Interviewer: The target is a helix-turn-helix protein, or possibly one domain of it: MPRNSASPLPPEVAARLEMLGARIRDARLRRKFRQVDLATRTKLSRSTIEAIERGSPDTAIGAYARALWVMGLDREIDLIADTALDAEGAALEYQPGERRVRVRKGLDNDF

The starting antibody Fv, numbered sequentially along its heavy (H:) and light (L:) chains, is: VH: QVQLQQSGADLVRPGASVKLSCTASGFDLQFRPMHWVKQRPEQGLEWIGRIHRFAGDIKYAPKFQDKATLTADTSSNTAYLQLSSLTSEDTAVYYCGRDKDLDSWGQGTTLTVSS VL: DIVMTQSQKLMSTSVGDRVSITCKASQIVKRRVAWYQQKPGQSPKPLIYLLSPRDTGVPDRFTGSGSGTDFTLTINNVQSDDLADYFCLQFYNGIHTFGAGTKLELK

Predicted starting complex, target first:
């Protein structure tokens, strides 16, 4: 299945994925997992674990989720695009054009 | 499905020790932290500590450092809470829970310490 | 140690009401807040984790919110099945602290 290699990522998005990969590697190292331990538990190849830890955009999001799941970090995915954190998107959905009030207290960032 | 099955109710004498168990199914316990929580009648929940068997990470709440010992057996997929030098204040229900956000709980083990 | 304070020990309500249960942390805990429901004779049941997401099977009338040190569990359209004790938890910095609990009962 092609990964649509003719549509490269914007550099800032690629950088965010590289940082995600680095954070996954750090989480693995804190738990003293070798890459092979994570590969075995995820049913992924070690080379796929290496790609995840580099932040490869060609690696399926499901593979990232499996790595997080083995480490008990998969539920943090639920913060991505969360309604409480996306007050601008929530305002557009629930507030017609005539409601021009302050964004609700859903923009609290405690990362 | 993830399930935590705890050992049955126990009645013990003051001064004794007891070892409570929590057997996991649906995941490999050694690769996830297991937590223990104490609840006395009409009281809140008290965190006892956690164990991550593979990482060798064991941490106790300060008030339980001299009372509790956490271990795990990978072959039986079972975590243990040992309580020593039992007193009437140790009479409680003890729960195990998985991961930092306690996303799964055992059914609880009632411990009664009685002379 | 981080103290979690639930100032209301008992709240009386009626079916259909909106109830807000509060929990205050003694310091910032960076969204590492969870809420649990406990009925008599049962183990705690997860409701909310990481401040706002609902656990599997939790009705959307349960809402977790808050910021800084002030956190709220809101139950809209209270049902008789919601009568229980409610506990908050902080799990920041690897030490867990529970609130003392809030009992919700019918008038």

Designer: All structures and binding changes here are computed predictions, not measurements.

Interviewer: The first round is D to Y at position H:28, in CDR-H1, where the aspartate grazes target R41. Does the variant lose or gain predicted affinity?

Designer: It is predicted to lose affinity, and no reliable pose emerges. A bulky, neutral ring may suit the neighboring arginine less well than an acid does.

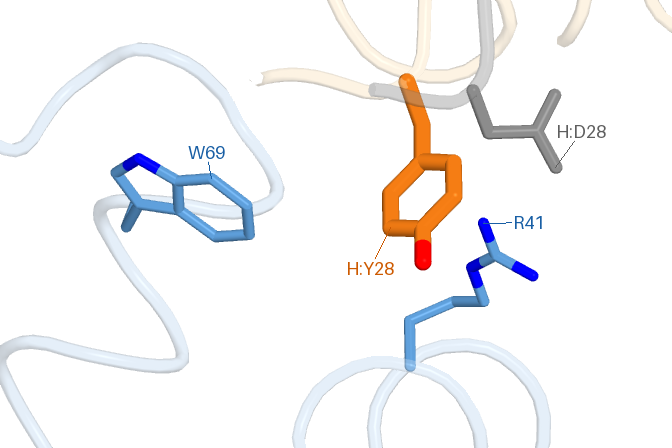
D to Y at H:28 near target R41 and W69, with the old side chain gray, the new one orange and target residues blue. Here and below, any dashes link polar atoms that lie close in one sampled model; the text goes by what most predictions agree on, which may be fewer bonds.

Interviewer: H:R32, in the same loop, hydrogen-bonds to the backbone of target W69 and rests against G72. Would R to W at position H:32 be expected to raise or lower binding?

Designer: Lower it, most likely. The placement becomes uncertain. Rigid tryptophan probably cannot reach that backbone as a long, flexible arginine can.

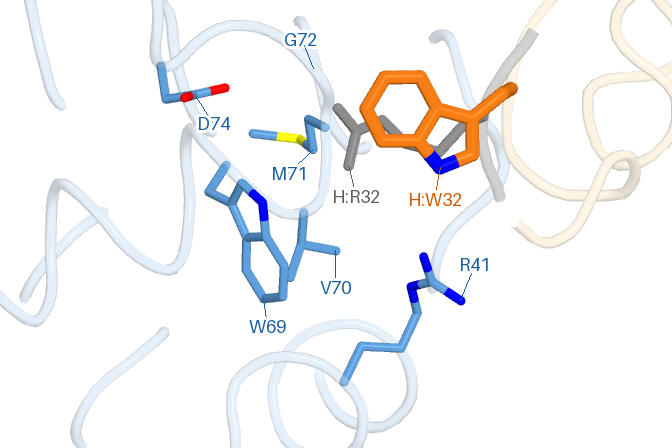
R to W at H:32, with target R41, W69, V70, M71, G72 and D74.

Interviewer: In CDR-H2, H:F54 lies against target K32 and F33. Does F to L at position H:54 hurt predicted binding?

Designer: Yes, it is predicted to hurt, and the complex has no dependable geometry. Leucine is hydrophobic too, but may cover those residues less well than a flat ring.

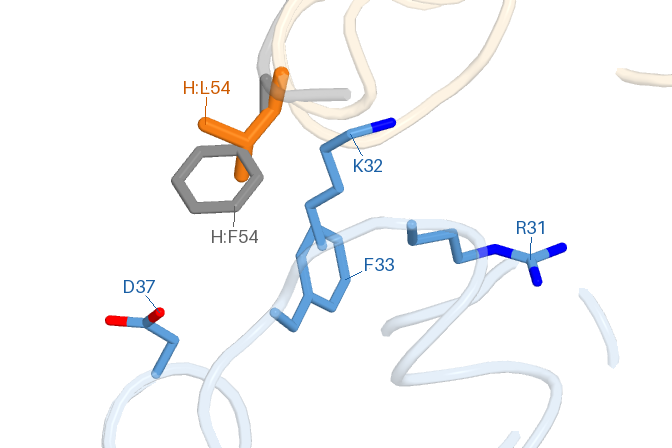
F to L at H:54, with target R31, K32, F33 and D37.

Interviewer: What's the likely effect of F to D at position H:54, replacing that same ring beside target K32 and F33?

Designer: Likely a loss in computed binding, again without a trustworthy pose. Any attraction to the lysine apparently fails to make up for the lost hydrophobic surface.

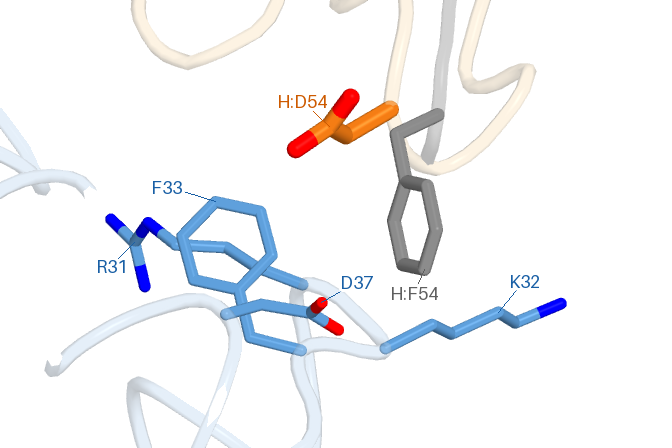
F to D at H:54, with target R31, K32, F33 and D37.

Interviewer: H:K100, in CDR-H3, forms a salt bridge with target E76. With K to Y at position H:100, is modelled affinity lost or gained?

Designer: Gained, by prediction, so this becomes the current lead. The tyrosine packs against target L73 and hydrogen-bonds to E76, while L:R32 picks up a salt bridge to E76. The benefit may come from adding nonpolar contact while keeping that acid paired.

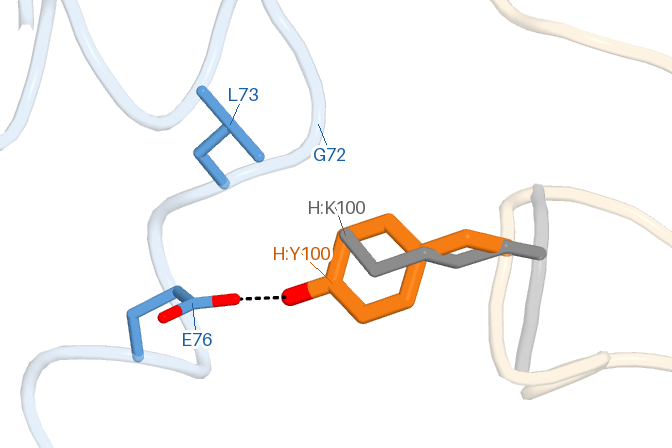
K to Y at H:100, with target G72, L73 and E76.

Interviewer: Next come H to Y at position H:52 and D to T at position H:103. The histidine brushes target R31, and the aspartate packs and forms a salt bridge with target R75. Is binding expected to rise or fall?

Designer: Neither; it would likely stay about level, so the lead stands. H:Y52 settles against R31, H:T103 keeps the packing without the salt bridge, and H:F54 reaches target D37. The mutations could each be neutral or could cancel out.

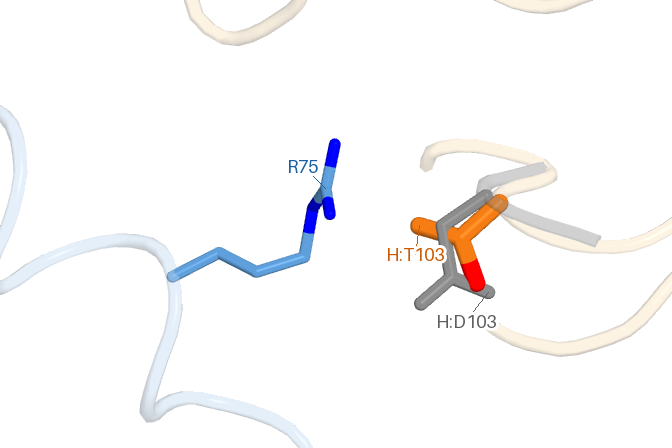
D to T at H:103, with target R75.

Interviewer: L:L50, in CDR-L2, sits against target E76 and L79. Does L to K at position L:50 hurt?

Designer: Yes, the predicted loss is large, and no convincing pose remains. Despite the nearby glutamate, this spot seems to need a nonpolar partner for L79.

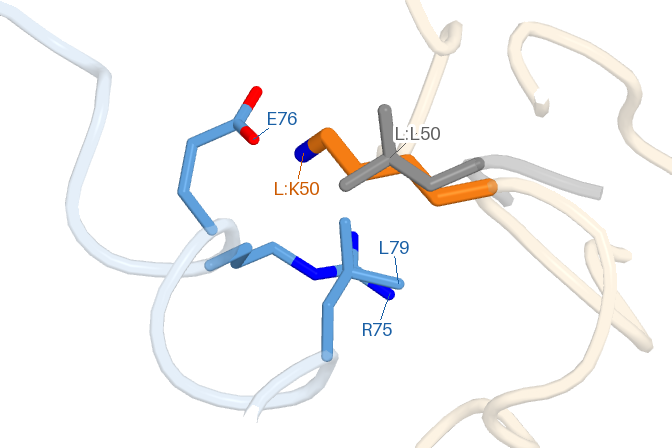
L to K at L:50, with target R75, E76 and L79.

Interviewer: H:F31, in CDR-H1, contacts target F33 and R41. What should we expect from F to I at position H:31?

Designer: Likely a loss in modelled binding. Isoleucine keeps those contacts and adds target V70, but H:Y100 loses its hold on L73 and E76. The cost may lie in that shift elsewhere.

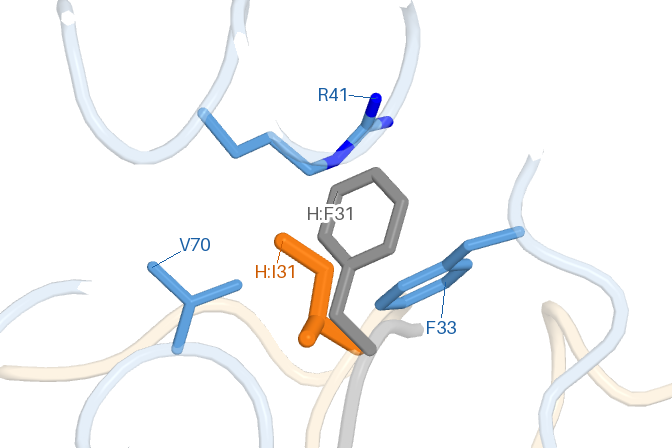
F to I at H:31, with target F33, R41 and V70.

Interviewer: Now D to E at position H:28 comes together with F to I at position H:31. In the current lead, the aspartate has a salt bridge to target R41, and the phenylalanine touches F33 and R41. Is computed affinity lost or gained?

Designer: The prediction is a gain, and both mutations enter the lead. H:E28 keeps the salt bridge, H:I31 keeps the packing, and H:F54 adds target D37. H:Y100 again lets go of L73 and E76, so that alone cannot explain the previous round. Since isoleucine by itself does worse, glutamate makes the difference in this pairing, perhaps through its longer reach.

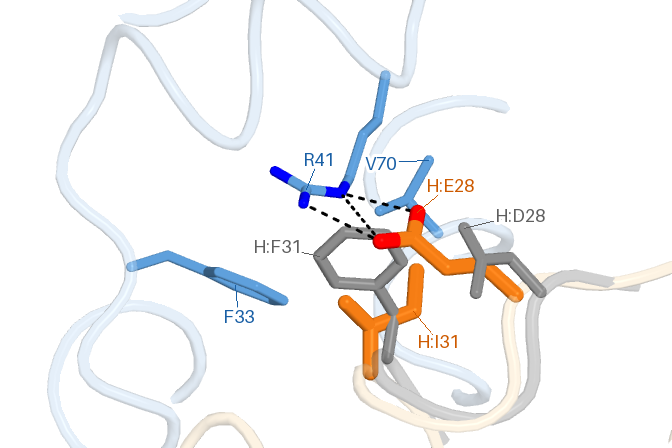
F to I at H:31 and D to E at H:28, with target F33, R41 and V70.

Interviewer: Take F to L at position H:54 with D to S at position H:103. The ring now touches target F33 and D37, and the aspartate still packs and pairs with R75. Would this be expected to raise or lower binding?

Designer: Lower it sharply, most likely. H:L54 retains only F33, and H:S103 hardly reaches R75. CDR-H1 also rearranges: H:I31 trades target F33 for W69, and H:R32 leaves G72 for a salt bridge with D74. Leucine's earlier result makes it a suspect, but the blame cannot be divided here.

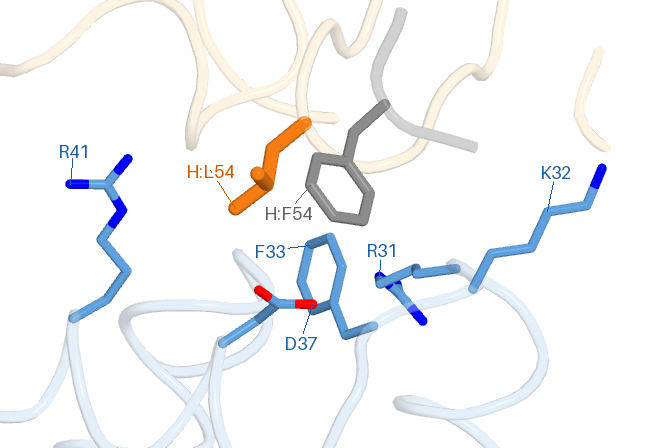
F to L at H:54, with target R31, K32, F33, D37 and R41.

Interviewer: H:A55, in CDR-H2, nestles against target R31. Does A to S at position H:55 hurt?

Designer: No, predicted binding is essentially unchanged, and the lead keeps alanine. Serine touches target R31 and K32, while H:I31 gains V70 and H:H52 gains R31. Another small residue seems to fit, though the extra contacts bring no clear benefit.

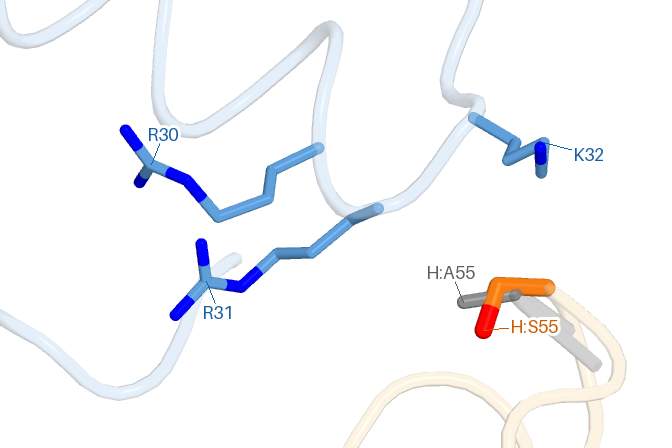
A to S at H:55, with target R30, R31 and K32.

Interviewer: What's the likely effect of F to Y at position H:54 plus Y to F at position H:100? The first sits against target F33 and D37, and the second currently has no stable target contact.

Designer: Likely a loss. H:Y54 packs against K32 and F33 and hydrogen-bonds to D37, while H:F100 stays unengaged. Target R75 swaps its salt bridge with H:D99 for one with L:D55. These contacts don't clearly explain the drop, and either mutation could be responsible.

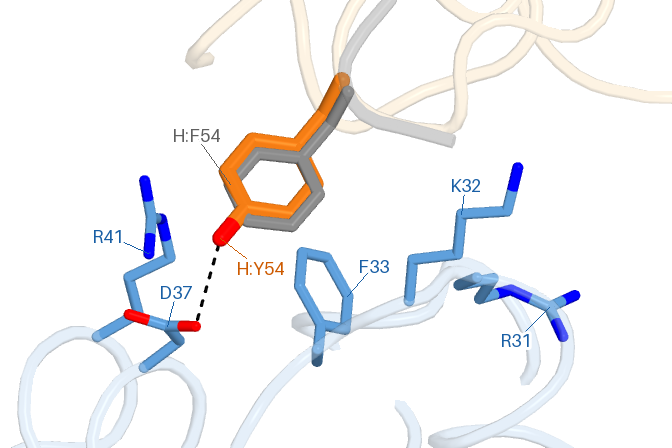
F to Y at H:54, with target R31, K32, F33, D37 and R41.

Interviewer: H:P33, in CDR-H1, makes no lasting contact with the target. Is P to F at position H:33 predicted to lose or gain affinity?

Designer: It gains predicted affinity and becomes the current lead. The new ring only skims target R31, but H:H52 now packs against target R31 and F33, and H:Y100 regains L73. I infer an indirect effect, with the phenylalanine supporting neighboring loops.

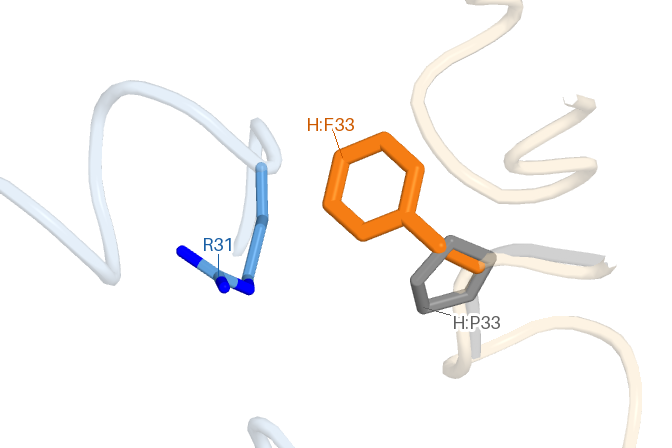
P to F at H:33, with target R31.

Interviewer: In this lead, H:F54 covers target K32, F33 and D37. Is F to L at position H:54 predicted to raise or lower binding here?

Designer: Lower it, most likely. Leucine holds on to F33 alone, and H:H52 loses its contact with that target residue. This suggests the broader ring is needed to span the patch.

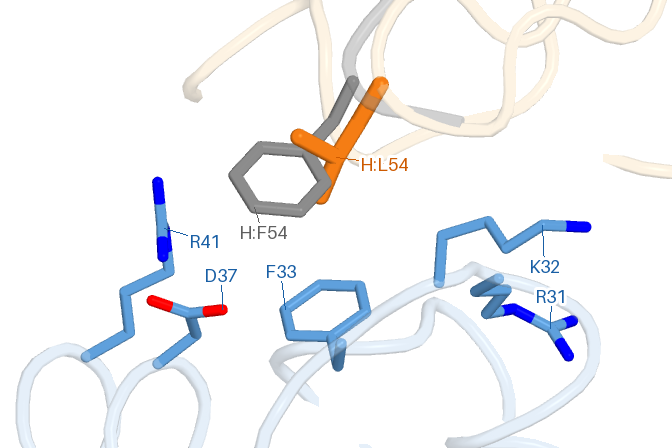
F to L at H:54, with target R31, K32, F33, D37 and R41.

Interviewer: H:A55 still rests against target R31. Does A to E at position H:55 hurt?

Designer: Yes, severely, according to the prediction. Glutamate finds no stable partner, and H:Y100 stops packing against target E76. An acid might seem suited to R31, but with serine tolerated, this site may accommodate only small, uncharged side chains.

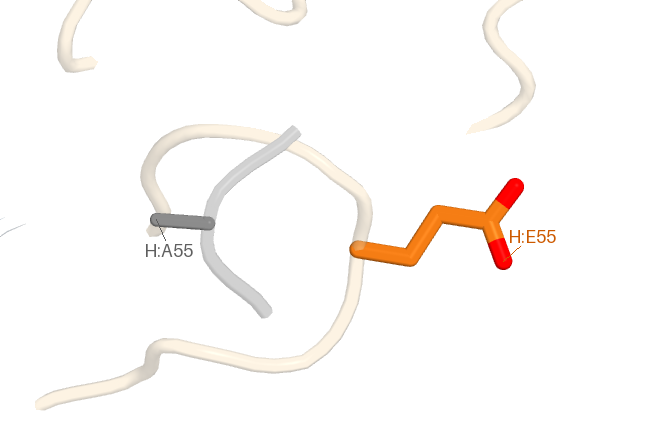
A to E at H:55, with the old binder laid onto the new pose and no target residue close enough to draw.

Interviewer: What would D to A at position H:103 do, given that this CDR-H3 aspartate packs against target R75 and forms a salt bridge with it?

Designer: Likely no real change in computed binding, so the aspartate stays. Alanine preserves the packing without the charge. The salt bridge appears dispensable, perhaps because H:D101 and L:D55 can also pair with R75.

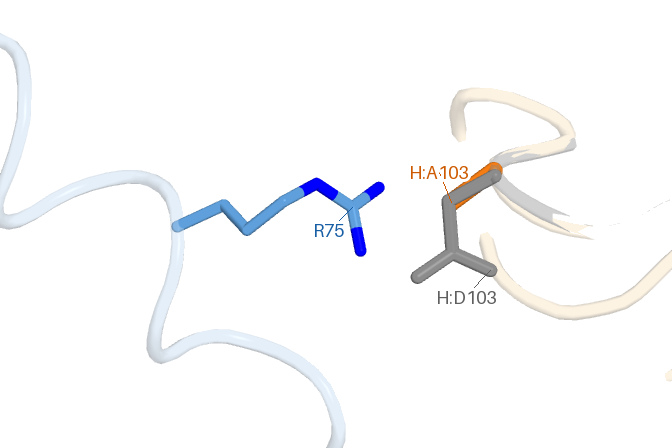
D to A at H:103, with target R75.

Interviewer: L:P53, in CDR-L2, lies against target D78 and L79. Is modelled affinity lost or gained with P to N at position L:53?

Designer: Neither, by prediction, and the lead is unchanged. Asparagine only grazes those residues and H:Y100 loses its packing on target E76, but L:R31 gains a salt bridge to target D82. These changes may offset one another.

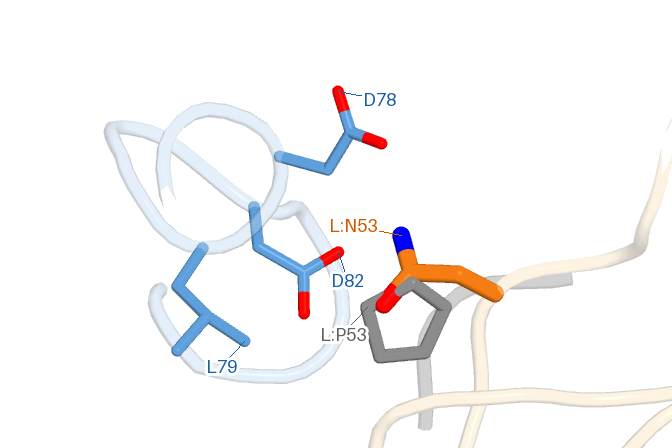
P to N at L:53, with target D78, L79 and D82.

Interviewer: H:I31 touches target F33, R41 and V70. Would I to Y at position H:31 be expected to raise or lower binding?

Designer: Lower it, most likely. Tyrosine keeps F33 and R41 but misses V70, while H:H52 loses target F33 and H:F54 loses D37. In this lead, the larger side chain may disturb how CDR-H2 sits.

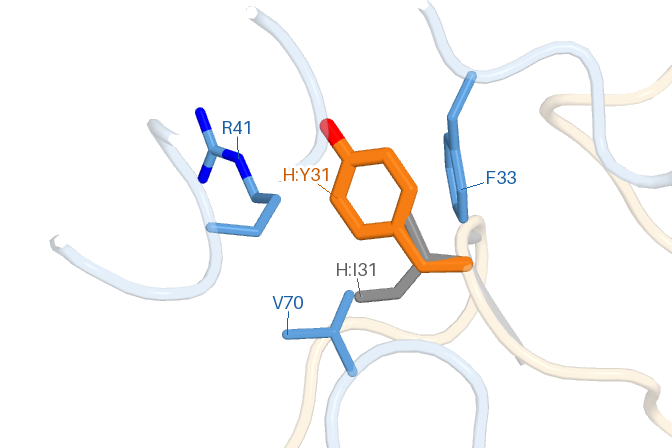
I to Y at H:31, with target F33, R41 and V70.

Interviewer: Which design comes out best overall?

Designer: The one carrying D to E at H:28, F to I at H:31, P to F at H:33 and K to Y at H:100. It is predicted to bind far better than the start, with a confidently modelled interface: VH: QVQLQQSGADLVRPGASVKLSCTASGFELQIRFMHWVKQRPEQGLEWIGRIHRFAGDIKYAPKFQDKATLTADTSSNTAYLQLSSLTSEDTAVYYCGRDYDLDSWGQGTTLTVSS VL: DIVMTQSQKLMSTSVGDRVSITCKASQIVKRRVAWYQQKPGQSPKPLIYLLSPRDTGVPDRFTGSGSGTDFTLTINNVQSDDLADYFCLQFYNGIHTFGAGTKLELK

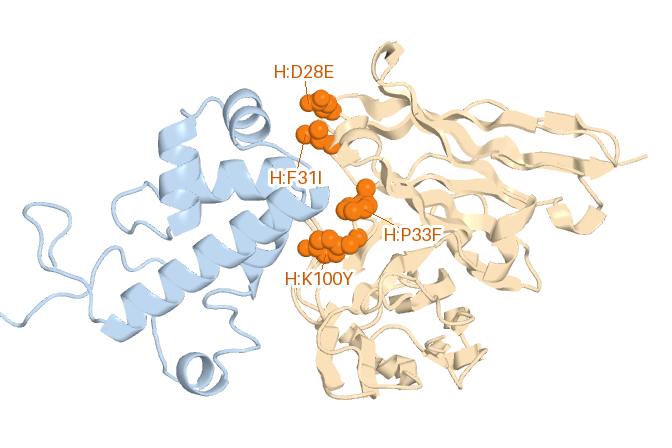
The whole final complex, with the target pale blue, the binder pale orange and side chains that differ from the start as orange spheres.

Interviewer: So what does this target want from a binder?

Designer: Around target R31, K32, F33 and R41, the predictions favor phenylalanine at H:54, a small residue at H:55, and glutamate at H:28 together with isoleucine at H:31. Phenylalanine at H:33 seems to support that packing, and arginine at H:32 reaches the backbone of target W69.

Along the target helix from L73 to L79, they favor tyrosine at H:100, with L:R32 pairing with E76, and leucine at L:50 against L79. H:D101 and L:D55 meet target R75, and framework L:Y49 hydrogen-bonds to D78, although these positions are untested. H:103 and L:53 look more forgiving.

The predictions argue against leucine or aspartate at H:54, and against bulky aromatic replacements at H:28, H:32 or, in the best design, H:31. Above all, avoid adding a charge just because an opposite one lies nearby: lysine at L:50 and glutamate at H:55 both bring large predicted losses.